Substitutions in a minibinder against a putative restriction endonuclease domain

The target was a putative restriction endonuclease domain-containing protein from an unclassified Candidatus Sulfopaludibacter: MSTLTKSFLTPEAYLEIERKAEYKSEYSNGEMFAMAGVSRRHDAIAVQLQFLISQHLRRKKCRVNASSLRILVTPAGLYTYPDLSVVCEEPRYTDSLVDTLVNPALVVEILSPSTEAYDRGKKAKLYRAMPSLVEYLLIAQDSYDVELYRRQADGTWSVIEAGGLDSSIDLATIGYTLHLRELYEPLLPEV

The starting design was a 64-residue minibinder: MSRREILLLKARQYEDDAETVRRWRAELIATGSNSEIDRFVIRKDAESIPTNLRIAREYRREAQ

Predicted structure:
């Protein structure tokens, strides 16, 4: 005897809905999850980060993507919109609509207290299983702290952190030293 | 929706997230893992709980 159960939403059905949607939603394991809006602090950091990374990658082969580009995180099947992604190989997409990237080398998320657990916990584990991903950077918005997860040559992952405005962290994937004073400059008092 | 109601919703969001962090951290500890990554996450989660609760209190005070 069958009971009525909630329908499993397929990835194909999700994409059909998502491509017509006004607002972004993530998808995992048969379910859609609406994305919350971002704070002014989050937005300021995101804009500054895009500026710094794009300036550095000018005339280089890697490409920067903003939060409007959807990523499929394999093998888990998470569809998500990271705050920034970078692809350094030939970009690969899920299909001919060229709107869902599958091979970023670097992903960046700007944390809020309301999303921090997911971004550091379950989501980070899914990213670390992604074959193309070499670095996963988490940027705090309520303090001057970053943490960087990096894939090692043996396939394991390490983590390093940098805290304080006088510190920096190396993004080896793109050969860039991110100075926290420059990253957080939009949030600092004017001088 | 009133400004007060918005502030209280934000406060509850931070409180709920602190509880989520607490639960996931406890689950991670219970696995017994001693990996570098898991030790780091356990520490960072412990640091974020009081931060979330402080922000929630600030929203609640502003809503008064």
């Amino acid at each position: 005897m069958s009971t009525l159960t909630k329908s499993f939403l397929t990835p194909e059905a999700y994409l059909e809905i998502e491509r017509k949607a006004e607002y972004k939603s993530e998808y995992s394991n048969g379910e859609m999850f609406a994305m919350a809006g971002v704070s002014r602090r989050h937005d300021a950091i995101a804009v500054q980060l895009q500026f710094l990374i794009s300036q550095h990658l000018r005339r280089k082969k890697c490409r920067v993507n903003a939060s409007s580009l959807r990523i499929l995180v394999t093998p888990a099947g998470l569809y998500t919109y990271p705050d920034l992604s970078v692809v350094c190989e030939e970009p690969r997409y899920t299909d001919s609509l060229v709107d869902t990237l599958v091979n970023p080398a670097l992903v960046v998320e700007i944390l809020s207290p309301s999303t921090e657990a997911y971004d550091r916990g379950k989501k980070a584990k899914l990213y670390r299983a992604m074959p193309s991903l070499v670095e996963y950077l988490l940027i705090a918005q309520d303090s001057y702290d970053v943490e960087l997860y990096r894939r090692q040559a043996d396939g394991t992952w390490s983590v390093i952190e940098a805290g304080g405005l006088d510190s920096s962290i190396d993004l080896a994937t793109i050969g860039y030293t991110l100075h926290l004073r420059e990253l957080y400059e939009p949030l600092l008092p004017e001088v | 929706m009133s400004r007060r109601e918005i502030l209280l919703l934000k406060a509850r969001q931070y409180e709920d997230d602190a509880e989520t962090v607490r639960r996931w951290r406890a689950e991670l500890i219970a696995t017994g893992s001693n990996s570098e990554i898991d030790r780091f996450v356990i520490r960072k989660d412990a640091e974020s709980i009081p931060t979330n609760l402080r922000i929630a209190r600030e929203y609640r005070r502003e809503a008064q």

The site ran from a target loop bearing Pro113 and Ser114, through a helical stretch with Ala117, Tyr118 and Arg120, to strands carrying Glu147, Tyr149 and Trp157 through Glu161. The binder's first helix lay against the loop and helical stretch, while its second reached from the strands back to Pro113.

All structures and outcomes here were computed, and none was tested experimentally. Each mutant was made from the incumbent, the best design so far, and compared with it.

The first mutant had phenylalanine in place of the binder's Arg43, which formed a salt bridge with the target's Glu161. It was predicted to bind far more loosely than the incumbent. No reliable bound arrangement emerged, perhaps because an aromatic ring offered the carboxylate no countercharge.

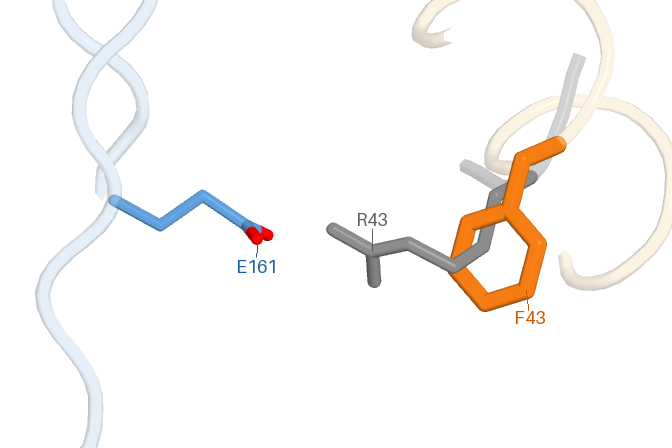
Phenylalanine in place of Arg43 near Glu161, with the old side chain gray, the new one orange and target residues blue. In every panel, a dashed line is a polar contact in that particular model; the text counts only contacts that most of the models share.

Next came isoleucine in place of Val21, a first-helix residue resting on the target's Ala117. The substitution left predicted binding about the same. Isoleucine kept that contact, its extra carbon apparently adding little, so valine stayed.

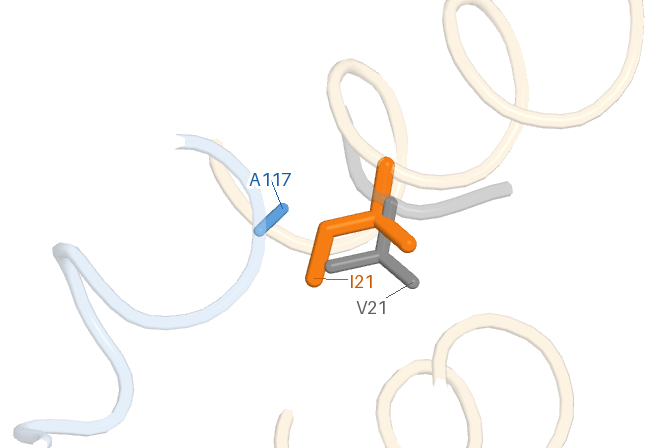
Isoleucine in place of Val21, beside the target's Ala117.

Glutamine was then put in place of Arg43, the partner of the target's Glu161. The modelled interaction lost strength against the incumbent. Glutamine made no lasting contact with the target, suggesting that polarity alone could not replace a long, positively charged side chain.

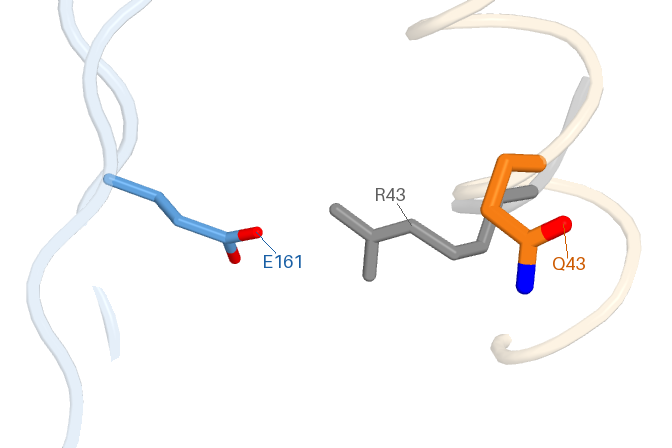
Glutamine in place of Arg43, near the target's Glu161.

Glutamate in place of Arg43 reversed the charge facing the target's Glu161. This greatly weakened the predicted interaction. The mutant could not be placed dependably on the target, plausibly because an attraction had become a repulsion between carboxylates.

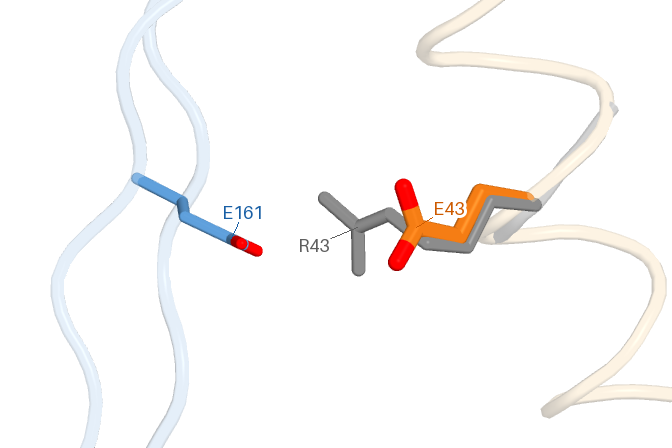
Glutamate in place of Arg43 near the target's Glu161, with the mutant laid onto the incumbent's pose.

Methionine was tried in place of the neighboring Lys44, which formed its own salt bridge with the target's Glu161 and lay against the target's Arg120 despite their like charges. Predicted affinity fell steeply, and the binding mode became uncertain. Losing the salt bridge probably cost more than relieving the repulsion saved.

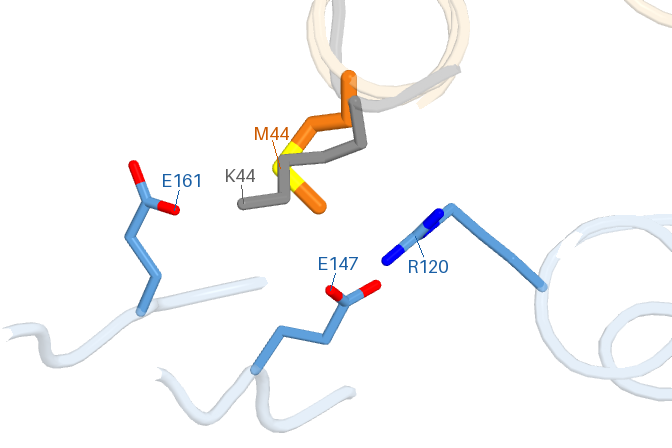
Methionine in place of Lys44, laid onto the incumbent's pose near the target's Arg120, Glu147 and Glu161.

Another mutant carried leucine in place of Lys44, again between the target's Arg120 and Glu161. It was expected to be a much looser binder than the incumbent, and it too had no well-defined placement. Neither a flexible nor a branched hydrophobic chain had served, pointing to lysine's charge as the important feature.

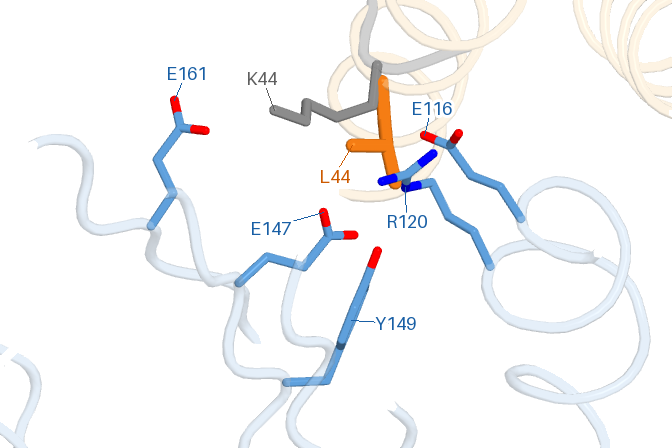
Leucine in place of Lys44, laid onto the incumbent's pose near the target's Arg120, Glu147, Tyr149 and Glu161.

On the first helix, glutamate went in place of Asp17, which touched the target's Ser114. The binder was predicted to be essentially unchanged. The longer side chain reached Pro113 as well, but an added contact was evidently no guarantee of improvement, and aspartate was retained.

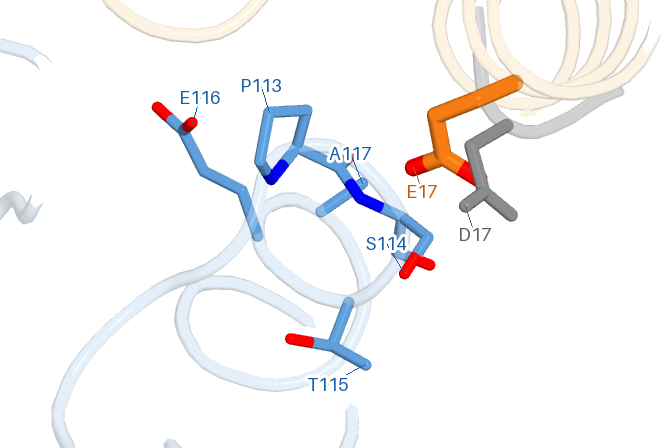
Glutamate in place of Asp17, beside the target's Pro113 through Ala117.

Leucine was tested in place of Ile37, which nestled against Tyr149, Trp157, Ser158 and Val159 on the target's strands. The computed interaction lost strength. Leucine kept Tyr149 and Val159 and reached Arg128, but left Trp157 and Ser158, while the binder's Phe40 came off Tyr149. Moving the side chain's branch point seemed to spoil the fit.

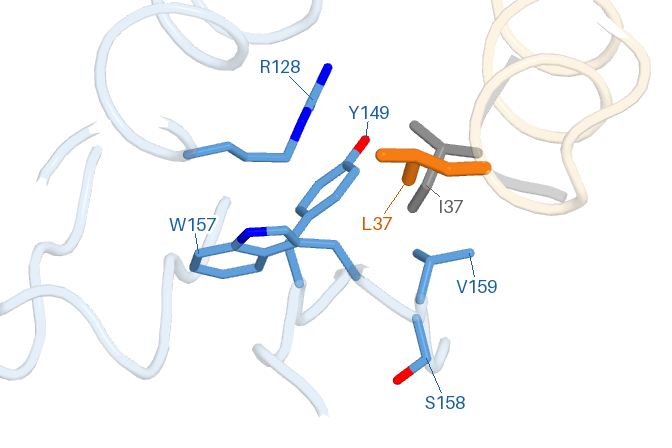
Leucine in place of Ile37, among the target's Arg128, Tyr149, Trp157, Ser158 and Val159.

One helical turn along, leucine went in place of Phe40, whose ring lay across the target's Glu147, Tyr149, Val159 and Glu161. This strengthened the predicted interaction, and the mutant became the incumbent. Leucine touched only Val159 and Glu161, while the binder's Ile37 gained the target's Arg128 and its Tyr14 left Pro113. The smaller side chain may have let the helix settle more comfortably against the strands.

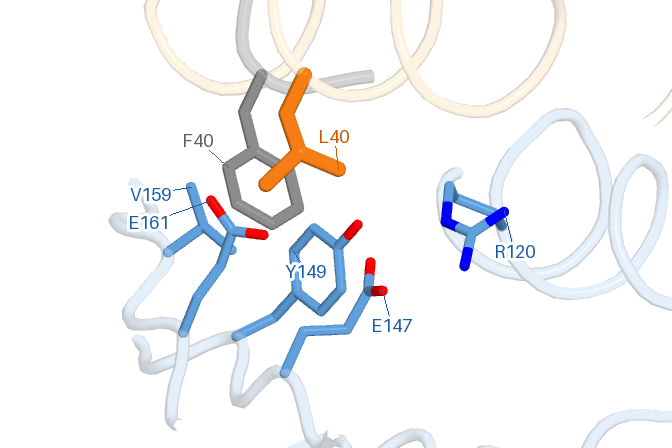
Leucine in place of Phe40, near the target's Arg120, Glu147, Tyr149, Val159 and Glu161.

With Leu40 carried forward, glutamine was put in place of Pro50, a second-helix residue with no consistent target contact. Predicted affinity improved, making this the new incumbent. Glutamine made no consistent contact either, so contacts did not explain the gain. Proline lacks the backbone amide hydrogen that helices use for hydrogen bonding, and replacing it may have steadied the helix.

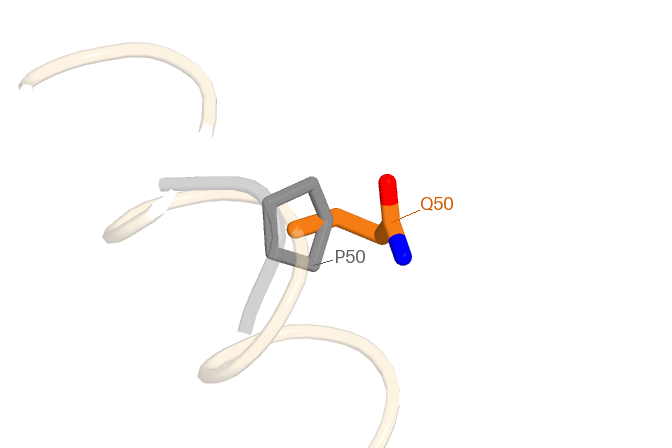
Glutamine in place of Pro50, with no target residue near enough to be drawn.

Leucine in place of Ile37 was revisited alongside Leu40 and Gln50, with isoleucine now touching the target's Arg128, Tyr149, Trp157, Ser158 and Val159. The mutant was modelled as a far looser binder than the incumbent. This time leucine lost Ser158 and Val159. In both backgrounds it gave up part of the strand surface, suggesting that shape mattered even between isomers.

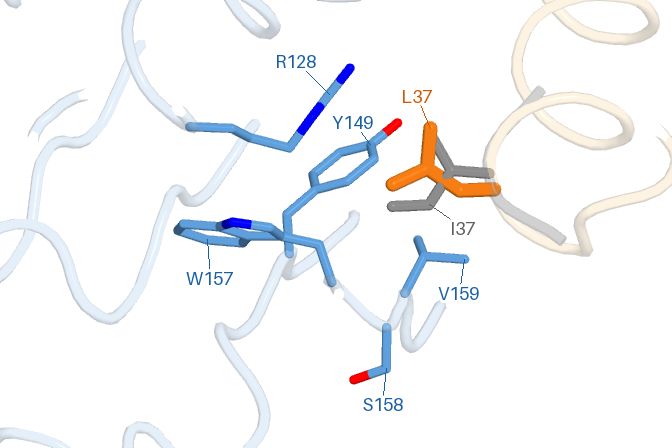
Leucine in place of Ile37, beside the target's Arg128, Tyr149, Trp157, Ser158 and Val159.

Glutamine in place of Ile37 brought an amide to the same patch around the target's Tyr149, Trp157 and Val159. It was predicted to leave a much poorer binder, and no trustworthy complex was obtained. A polar group was probably ill suited to covering these largely nonpolar side chains.

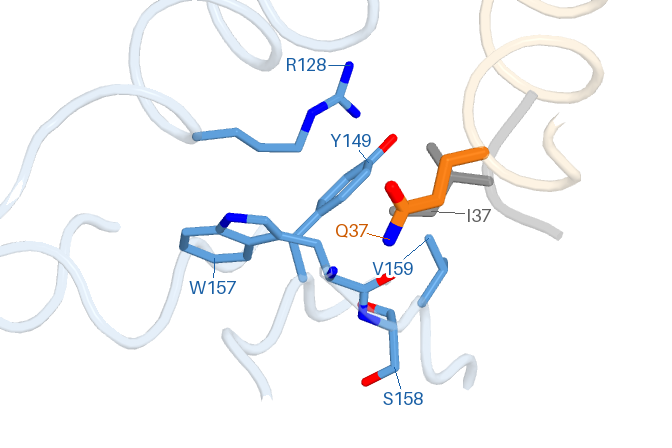
Glutamine in place of Ile37, near the target's Arg128, Tyr149, Trp157, Ser158 and Val159.

Farther along the second helix, valine went in place of Ile55, which leaned on the target's Pro113. The predicted interaction lost strength against the incumbent. Valine, one carbon smaller, held no regular contact with the target and was presumably too short to reach the proline ring.

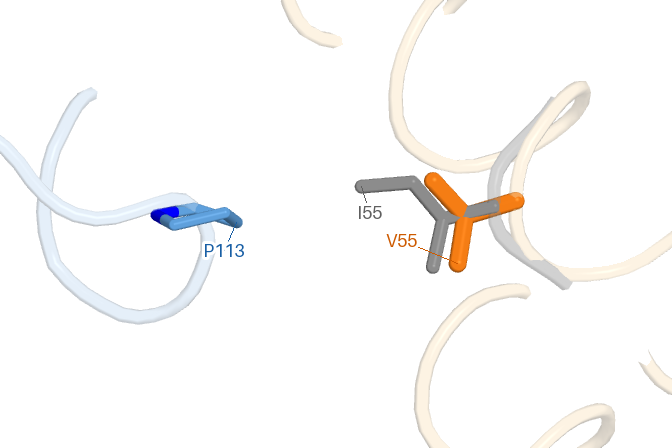
Valine in place of Ile55, near the target's Pro113.

Leucine was then tried in place of Val21, against the target's Ala117. It sharply weakened the modelled interaction. Leucine still touched Ala117, but contacts shifted around it. The binder's Tyr14 and Asp17 met Pro113, and Asp17 hydrogen-bonded to the Ser114 backbone, while Asn52 lost its hydrogen bond to Pro113, Ile55 left that residue, and Lys44's charge moved away from Arg120. Since isoleucine had been tolerated, leucine's branching farther from the backbone, rather than its size, may have displaced the binder.

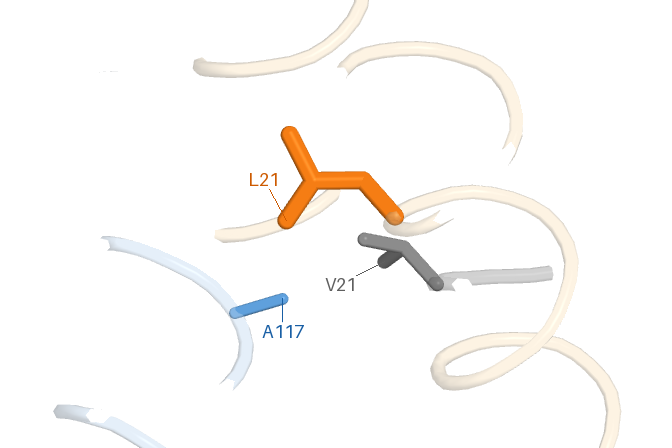
Leucine in place of Val21, beside the target's Ala117.

The next mutant had leucine in place of Asn52, which touched the target's Pro113 and hydrogen-bonded to its backbone. Predicted affinity rose, and Leu52 joined Leu40 and Gln50 in the incumbent. Leucine kept the packing without the hydrogen bond. Nonpolar contact with the proline ring was probably worth more than a bond for which water could compete.

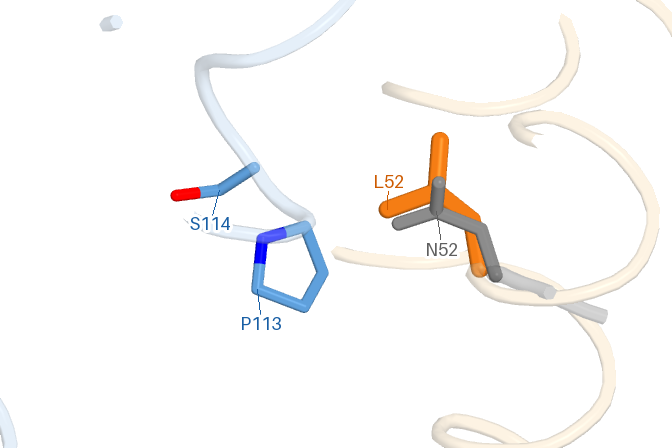
Leucine in place of Asn52, beside the target's Pro113 and Ser114.

Asparagine was put in place of Asp17, which by then only grazed the target's Ser114. The mutant was predicted to bind about as tightly as the incumbent and was not adopted. Asparagine hydrogen-bonded to the Ser114 backbone without evident benefit, and the negative charge appeared dispensable.

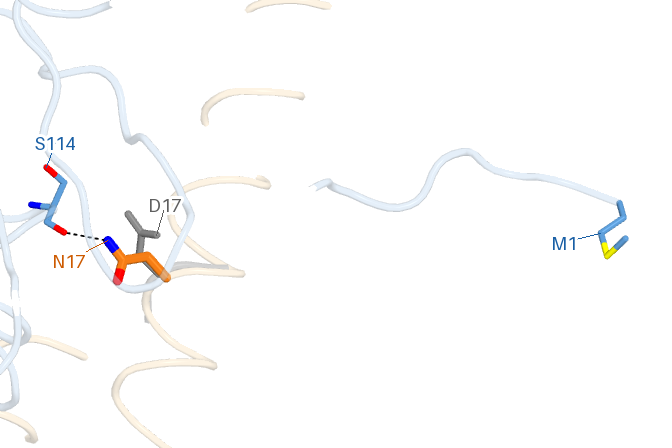
Asparagine in place of Asp17, near the target's Met1 and Ser114.

Alanine in place of Asp17 shortened that same side chain beside the target's Ser114. It was predicted to leave a poorer binder than the incumbent. Alanine had no persistent target contact. Because aspartate, glutamate and asparagine had all served, the position seemed to favor a polar group long enough to approach the loop.

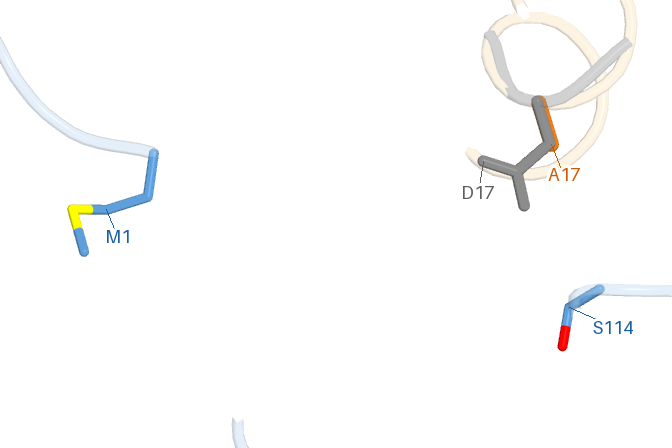
Alanine in place of Asp17, near the target's Met1 and Ser114.

Threonine was tested in place of Leu52, which lay on the target's Pro113. The computed interaction lost a great deal of strength. Threonine only brushed the proline, and the binder's neighboring Thr51 lost its contact there. A short, polar side chain likely covered the ring poorly, and threonine also favors helices less than leucine does.

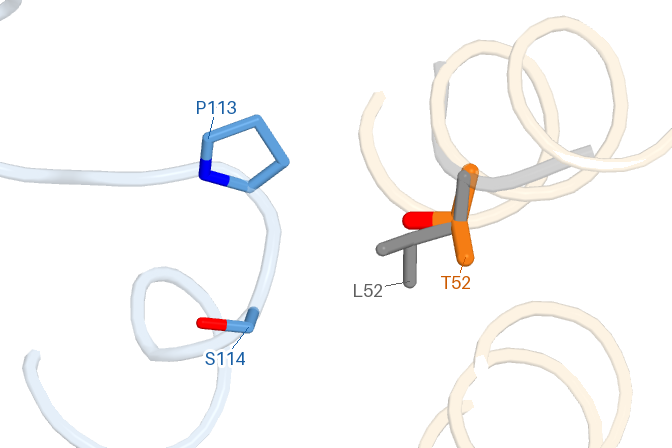
Threonine in place of Leu52, near the target's Pro113 and Ser114.

The best design overall combined Leu40, Gln50 and Leu52. It had a confidently modelled interface and was predicted to bind far better than the starting design: MSRREILLLKARQYEDDAETVRRWRAELIATGSNSEIDRLVIRKDAESIQTLLRIAREYRREAQ

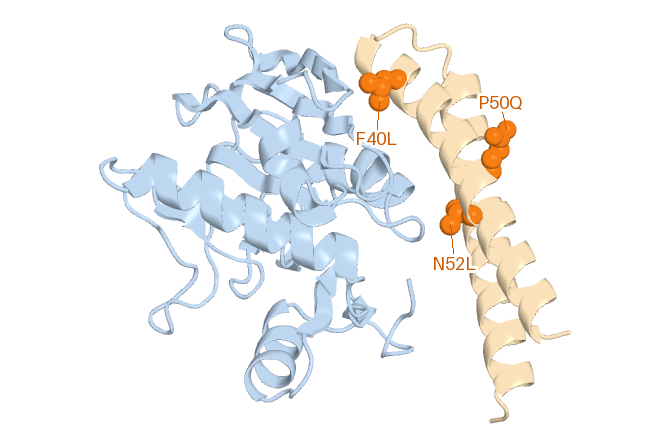
The final complex, with the target pale blue, the binder pale orange and side chains that differ from the start shown as orange spheres.

Taken together, the predictions favored a binder with closely fitted hydrophobic side chains on either side of a charged center. On the target's strands, they favored isoleucine at binder position 37, against Tyr149, Trp157, Ser158 and Val159, and leucine over phenylalanine at 40. In the center, they favored Arg43 and Lys44 as partners for the target's Glu161. Around the target's Pro113, they favored Leu52 and Ile55, with glutamine over proline at nearby position 50. On the first helix, valine or isoleucine at 21 suited the target's Ala117, and aspartate, glutamate or asparagine at 17 suited Ser114. The binder's Trp24, Glu36, Val41 and Thr51 also contacted the target but were never varied.

The substitutions to avoid, by these predictions, were those that removed either positive charge facing Glu161, put leucine at 21 or 37, made 37 polar, or trimmed the side chains at 17, 52 or 55. Added contacts and hydrogen bonds did not by themselves predict tighter binding.